# Designing a minibinder against signal peptidase I

The target is signal peptidase I from Sphingomonas glacialis, an enzyme of the family that removes signal peptides from exported proteins. The site combines an N-terminal loop, neighbouring strands and a stretch near the C-terminus, and mixes hydrophobic side chains with arginines.

Target sequence: MALSHGARIGRTFYIPSQSMLPTLEVNDRLAPLRFRATELRRGVVVVFKTQGEIRAARIAAIGGDTIEMQNGVVAINGKVADQRLVGIGPSFDGTASRMLEESFPGEQGSHRILDIEPGLFDSVAAVRVDAGKLFLLGDNRDRAADSRVSLQEMGVEQVRVGDVLGIVDSVYWSPTRSKIGRPIDDWDQRGVQ

Starting minibinder, 63 residues: MPDKDHKKVAELYRAIAENADNPEEFKEEEKKELKQIEKDYKSGKLSEEDYLHLKFAIEEFLK

A model of the two together, with the target as the first chain:
């Protein structure tokens, strides 16, 4: 098993929902890394507090960025994220999902997301991310109540950096045994099954 | 082999605890996890195989 460098926070968490599929699945166990604020970059997955709950999501935009989405495609500061179809994901309510490989502008590497419905209107009018805040997205784009959604509708809006608990680099247990101890976005190792 | 897998996972848990900023909190969280995974198994959220694998890994770590 691969071990990440850096100290871990002393708390663990498990994933109770499908909002971070395909990256994190229900019952994945996390031991997040301590971080400095400069490590909270586009593409990083975090555990954070919101309204008395603890959630996991991916940073799409950071303070000072302008983010928008049209038809599920993210643009940050006028630069469009790369996306390409890489496979078929699990079905939801009888509808097969599409698995896409996405890379935000400036992201080192890439990550995978699910898009459940063709032509779904995942459009977000351009919004500037406040200083000291993050715009977060779930990787299961049509099943995540994230920064696109108001607090009243069980979303999170923009999340303060001070509410981030840690960075998720790997899982230390998973129902998918091949994921244990591996980087969460290392799809070459996860996807060969 | 499933029995070998839980010992490898327990080794990962020890490495995590050794590098945690609060190792005793990590141990206490894993004790709570034993109760939670039993609930998840009984409610059908966790298969018997996955429950036993996780249970044995946590118990091995806590020895």
């Amino acid at each position: 098993m691969a071990l990440s460098h850096g100290a871990r926070i002393g708390r663990t968490f498990y994933i109770p929902s499908q909002s971070m599929l395909p990256t994190l699945e229900v019952n994945d166990r996390l031991a997040p890394l301590r971080f400095r604020a400069t490590e909270l970059r586009r593409g990083v997955v975090v555990v954070f507090k919101t309204q008395g709950e603890i959630r996991a999501a991916r940073i799409a935009a950071i303070g000072g960025d302008t983010i928008e989405m049209q038809n599920g495609v993210v643009a940050i500061n006028g630069k469009v994220a790369d996306q390409r179809l890489v496979g078929i994901g699990p079905s939801f309510d009888g509808t097969a999902s599409r698995m896409l490989e996405e890379s935000f502008p400036g992201e080192q590497g890439s990550h995978r997301i699910l898009d459940i419905e063709p032509g779904l209107f995942d459009s977000v009018a351009a919004v500037r991310v406040d200083a000291g805040k993050l715009f977060l997205l779930g990787d299961n784009r049509d099943r995540a109540a994230d920064s696109r959604v108001s607090l009243q509708e069980m979303g999170v809006e923009q999340v303060r950096v001070g509410d981030v608990l840690g960075i998720v680099d790997s899982v230390y247990w998973s129902p998918t045994r091949s994921k244990i101890g591996r980087p969460i976005d290392d799809w070459d190792q996860r996807g060969v099954q | 082999m499933p029995d070998k897998d839980h010992k490898k996972v327990a080794e990962l848990y020890r490495a995590i605890a050794e590098n945690a900023d609060n190792p005793e909190e990590f141990k206490e969280e894993e004790k709570k996890e034993l109760k939670q995974i039993e609930k998840d198994y009984k409610s059908g959220k966790l298969s018997e195989e996955d429950y036993l694998h996780l249970k044995f890994a946590i118990e091995e770590f806590l020895k």

All structures are computed, and every statement about binding reflects a prediction rather than a measurement. Each round alters the incumbent, the best design so far.

## The helices facing target Y172 and W173

Round 1 makes the binder changes I16->Y and E30->Q, and the variant scores above the starting design. Binder I16, in helix 1, rests against target A31 and Y172. Tyrosine keeps those contacts, reaches target L3 and I9, and hydrogen-bonds to target S170. In helix 2, Q30 gives up the glutamate's hydrogen bond to target Y172 and only grazes it. Binder N19 and D21 also gain backbone hydrogen bonds with target I9. The gains may outweigh the lost bond, but neither change is isolated. Both carry forward.

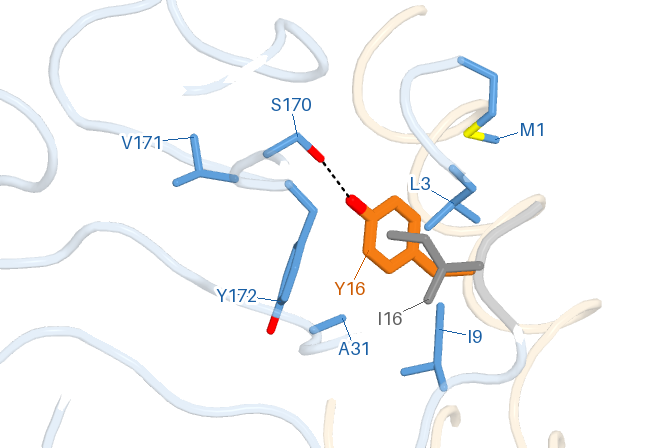
Binder I16->Y near target L3, I9, A31, S170 and Y172, with the old side chain gray, the new one orange and target residues blue. Each close-up shows one of several predicted models, with close polar atoms joined by dashes; the discussion ignores those that don't recur across predictions.

In round 2, A15->F ranks about level with the incumbent. This helix 1 alanine has no consistent target contact, whereas phenylalanine lies against target M1 and L3. The chain terminus may be too mobile to reward extra hydrophobic contact. Alanine stays.

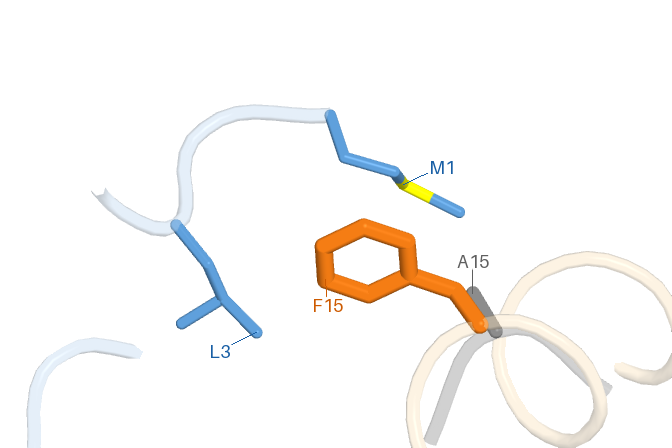
Binder A15->F beside target M1 and L3.

Round 3 introduces H53->A, and the variant is predicted to bind much more weakly. From helix 3, histidine hydrogen-bonds to target W173 and R177 and lies against the arginine. With alanine, the binder cannot be reliably placed on the target. A methyl group offers neither the ring's surface nor its polar atoms, suggesting that H53 is an anchor. It is retained.

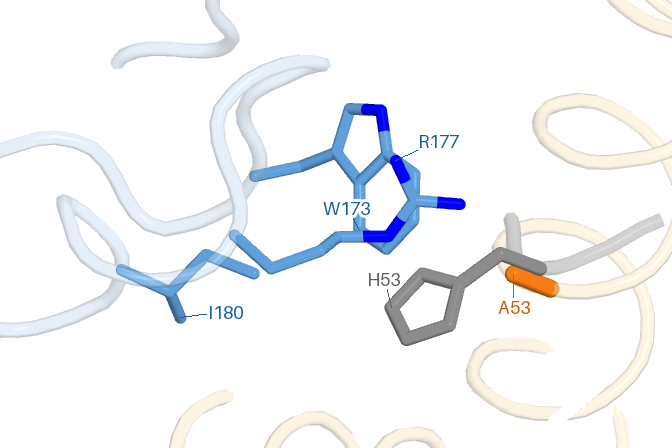
Binder H53->A with target W173, R177 and I180.

## Helix 1 and the adjoining loop

Round 4 pairs Y16->I with N19->V, and the design ranks higher. The restored isoleucine loses target L3 and S170 but still touches I9, A31 and Y172. At the end of helix 1, V19 trades side-chain contact with target L3 for I9, and its backbone now bonds to target R8 as well as I9. A closer fit to this target loop may explain the gain, though credit cannot be divided. Both changes are kept.

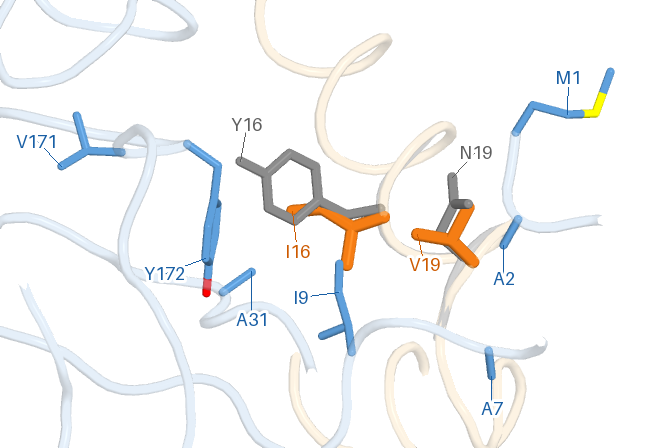
Binder Y16->I and N19->V among target A7, I9, A31 and Y172.

The changes in round 5, D5->K and D21->F, are expected to hurt considerably. Binder D5 only brushes target R177, while D21, in the loop after helix 1, shares a backbone hydrogen bond with target I9. The variant yields no dependable model of the complex. Removing acidic groups near an arginine-rich surface is a plausible cause, but either change could be responsible. Neither is adopted.

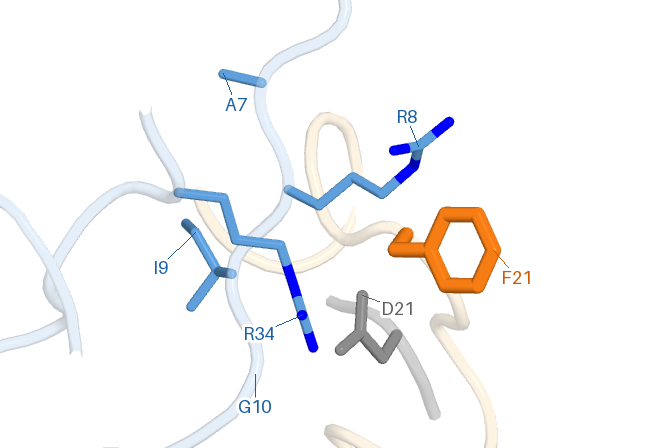
Binder D21->F near target R8, I9 and R34.

With A20->I in round 6, the design is predicted to bind more tightly. The loop alanine scarcely reaches target I9, whereas isoleucine settles against target I9 and R11. Binder L12 also picks up contact with target M1. The larger hydrophobic side chain probably fills space along the target loop, and it joins the incumbent.

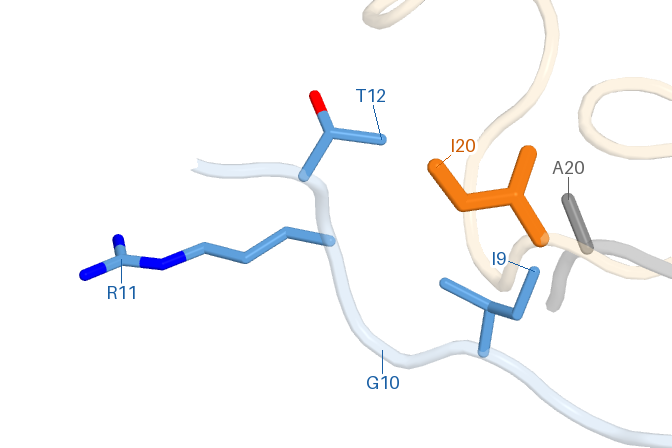
Binder A20->I alongside target I9, G10, R11 and T12.

## Side chains across the binding face

Round 7 combines V9->Q and L54->R, and scores far below the incumbent. In helix 1, Q9 keeps valine's contact with target I180 and adds a hydrogen bond to the backbone of target Y172. In helix 3, R54 still touches target W173 but brings a positive charge close to target R29. The binder shifts, and its D50 loses contact with target W173 and P175. Charge repulsion may contribute, although it is not tested alone. Both changes are dropped.

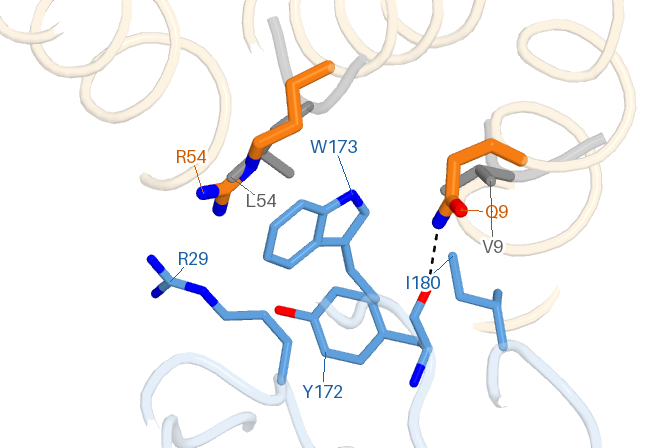
Binder V9->Q and L54->R with target R29, Y172, W173 and I180.

In round 8, I16->M with V19->Y ranks much lower. Binder I16 touches target M1, I9, A31 and Y172, of which methionine keeps only Y172. Binder V19 meets target L3 and I9 and hydrogen-bonds through its backbone to R8 and I9, but tyrosine makes no lasting contact. Together the changes appear to loosen helix 1 from the target loop, and the incumbent stands.

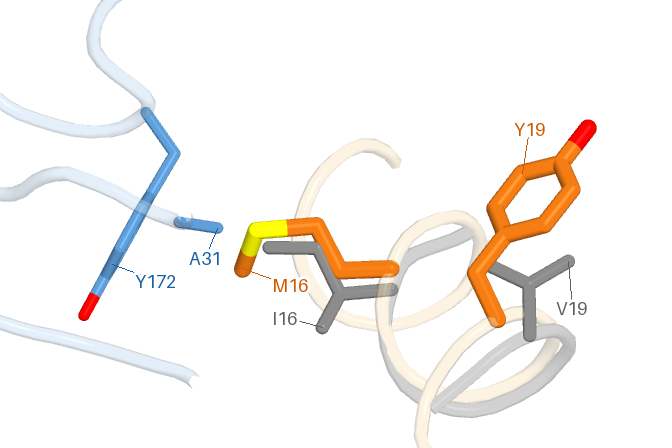
Binder I16->M and V19->Y near target A31 and Y172, with the old binder overlaid on the new pose.

Round 9 brings I20->V and H53->D, and predicted binding is much weaker. The shorter V20 keeps target I9 but loses R11. Binder D53 still hydrogen-bonds to target W173 and replaces histidine's hydrogen bond to target R177 with a salt bridge. That pairing looks favorable, yet it evidently does not offset the cost of a smaller loop residue, the missing ring, or both. Neither change is kept.

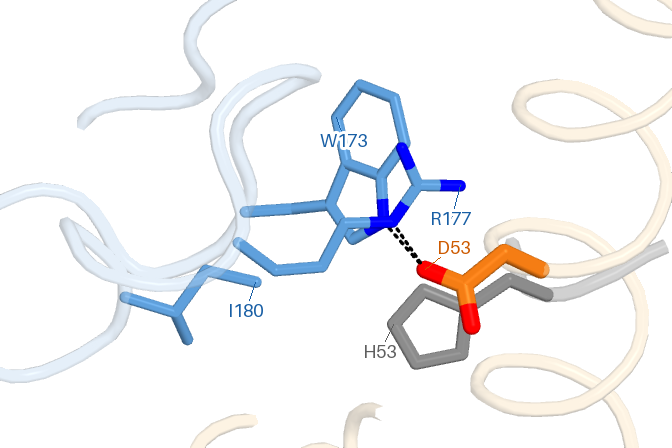
Binder H53->D beside target W173, R177 and I180.

The round 10 variant, F26->Y, scores far below the incumbent. Phenylalanine in helix 2 rests on target T12, and with tyrosine the binder's placement becomes uncertain. The only addition is a hydroxyl, which may lack room or a hydrogen-bonding partner. Phenylalanine remains.

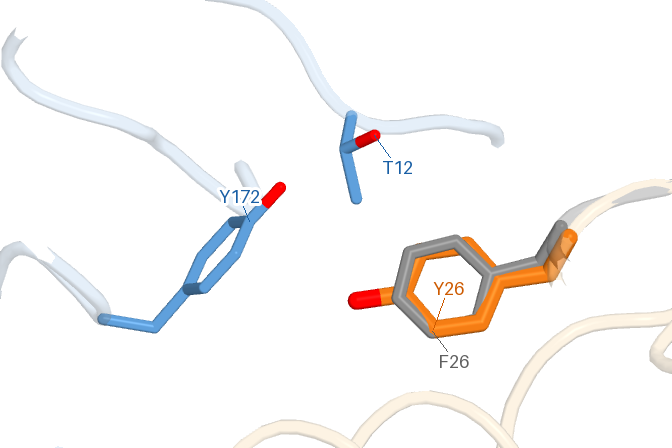
Binder F26->Y near target T12 and Y172, with the variant overlaid on the earlier design's pose.

In round 11, E29->A and L54->V together are expected to hurt substantially. Binder E29, in helix 2, has only a marginal contact with target T12, which alanine loses. Binder V54 touches target W173 as leucine does, and binder L12 parts from target M1. These small differences do not explain so large a drop. The pair is discarded.

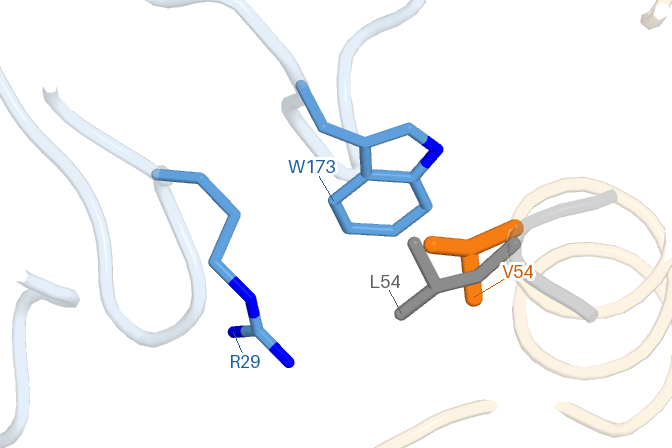
Binder L54->V with target R29 and W173.

Round 12 tests E33->V, which ranks far lower. The helix 2 glutamate forms a salt bridge with target R29, while valine touches that arginine without balancing its charge. Binder E29 gains a hydrogen bond to target T12, and binder L12 again loses target M1. The missing charge pair is the likeliest cause, and E33 is retained.

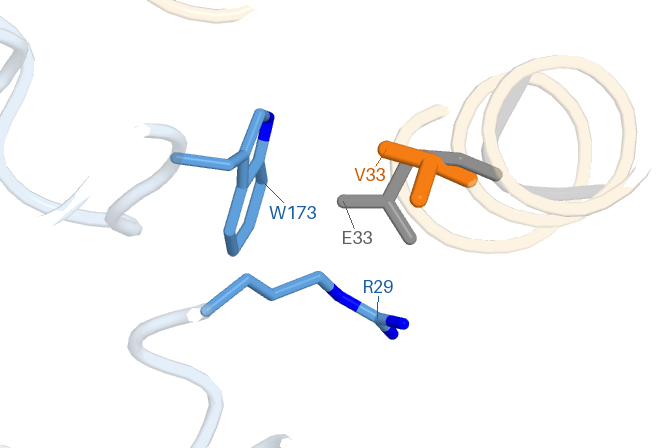
Binder E33->V near target R29 and W173, with the old binder overlaid on the new pose.

## Around target R8 and I9

With I16->W in round 13, the binder is predicted to bind far more weakly. Isoleucine sits among target M1, I9, A31 and Y172, and tryptophan gives no trustworthy bound arrangement. Since tyrosine is accommodated here in round 1, albeit in a different background, the difficulty may be the indole's bulk and shape rather than aromatic character. Isoleucine stays.

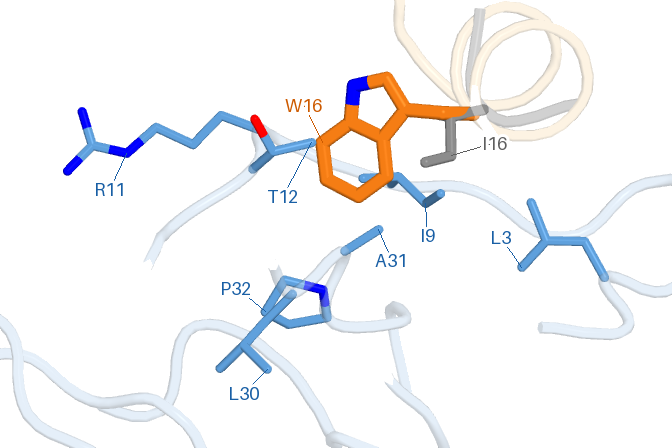
Binder I16->W among target L3, I9, L30 and A31, with the variant overlaid on the earlier design's pose.

Round 14 makes the change D21->W and scores far below the incumbent. Binder D21 now forms salt bridges with target R8 and R34, besides its backbone bond to I9. The tryptophan variant cannot be positioned with confidence. As with phenylalanine in round 5, a bulky neutral ring seems poorly suited to these arginines. Aspartate is kept.

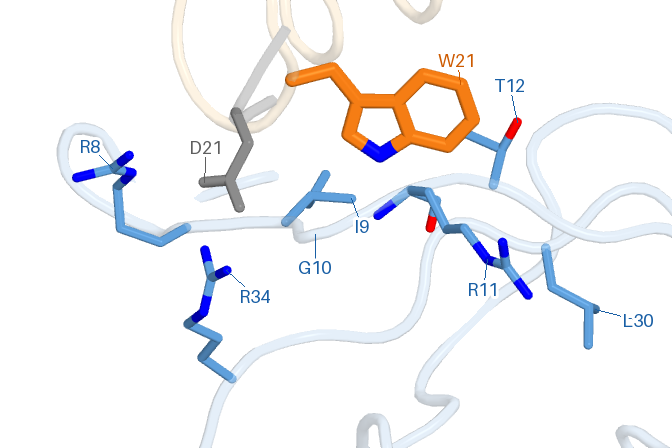
Binder D21->W near target R8, I9 and R34, with the variant overlaid on the earlier design's pose.

In round 15, V19->Q is expected to help. Glutamine loses valine's contact with target L3 but still lies against target I9, with backbone hydrogen bonds to R8 and I9. It adds packing and a further hydrogen bond with target R8, which suggests that a long side chain with a polar tip suits this spot. Binder L12 loses target M1 here too, so that contact appears dispensable. The change is adopted.

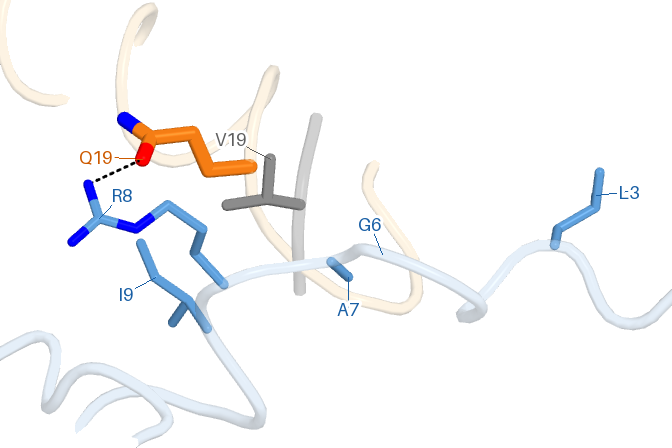
Binder V19->Q beside target L3, A7, R8 and I9.

## The interface as a whole

The round 15 design is the best overall and ranks far higher than the start. Its net changes are N19->Q, A20->I and E30->Q, the last never tested alone.

Final sequence: MPDKDHKKVAELYRAIAEQIDNPEEFKEEQKKELKQIEKDYKSGKLSEEDYLHLKFAIEEFLK

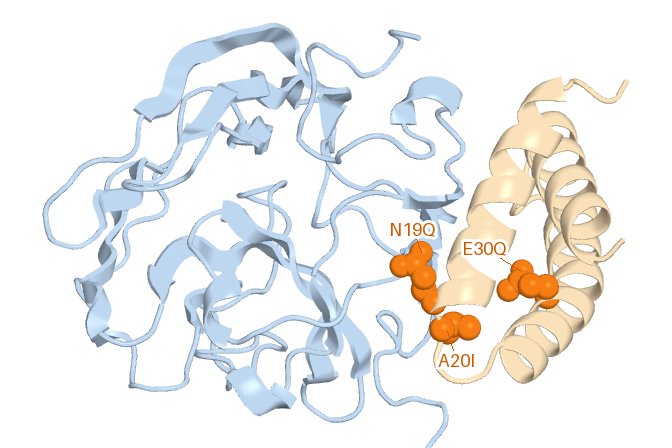
The final complex, with the target pale blue, the binder pale orange and side chains that differ from the start shown as orange spheres.

Along the target loop from R8 to R11, the predictions favor backbone pairing supported by binder Q19 bonding to target R8, a hydrophobic I20 covering target I9 through R11, and an acidic D21 near target R34. In the centre they favor binder I16 against target I9, A31 and Y172, binder F26 on target T12, and an acidic E33 opposite target R29. Binder L12 and Y13 also cover target Y172, and binder V9 meets target I180. On helix 3, the favored arrangement has binder H53 bridging target W173 and R177 and binder L54 against W173. Binder E49 and D50, both untested, pair with target R177.

The predictions argue against tryptophan at binder position 16, aromatic rings at 21, a hydroxyl on F26, and removing the charge of E33 or the ring of H53. Paired changes also caution, less directly, against tyrosine at 19 and arginine or valine at 54.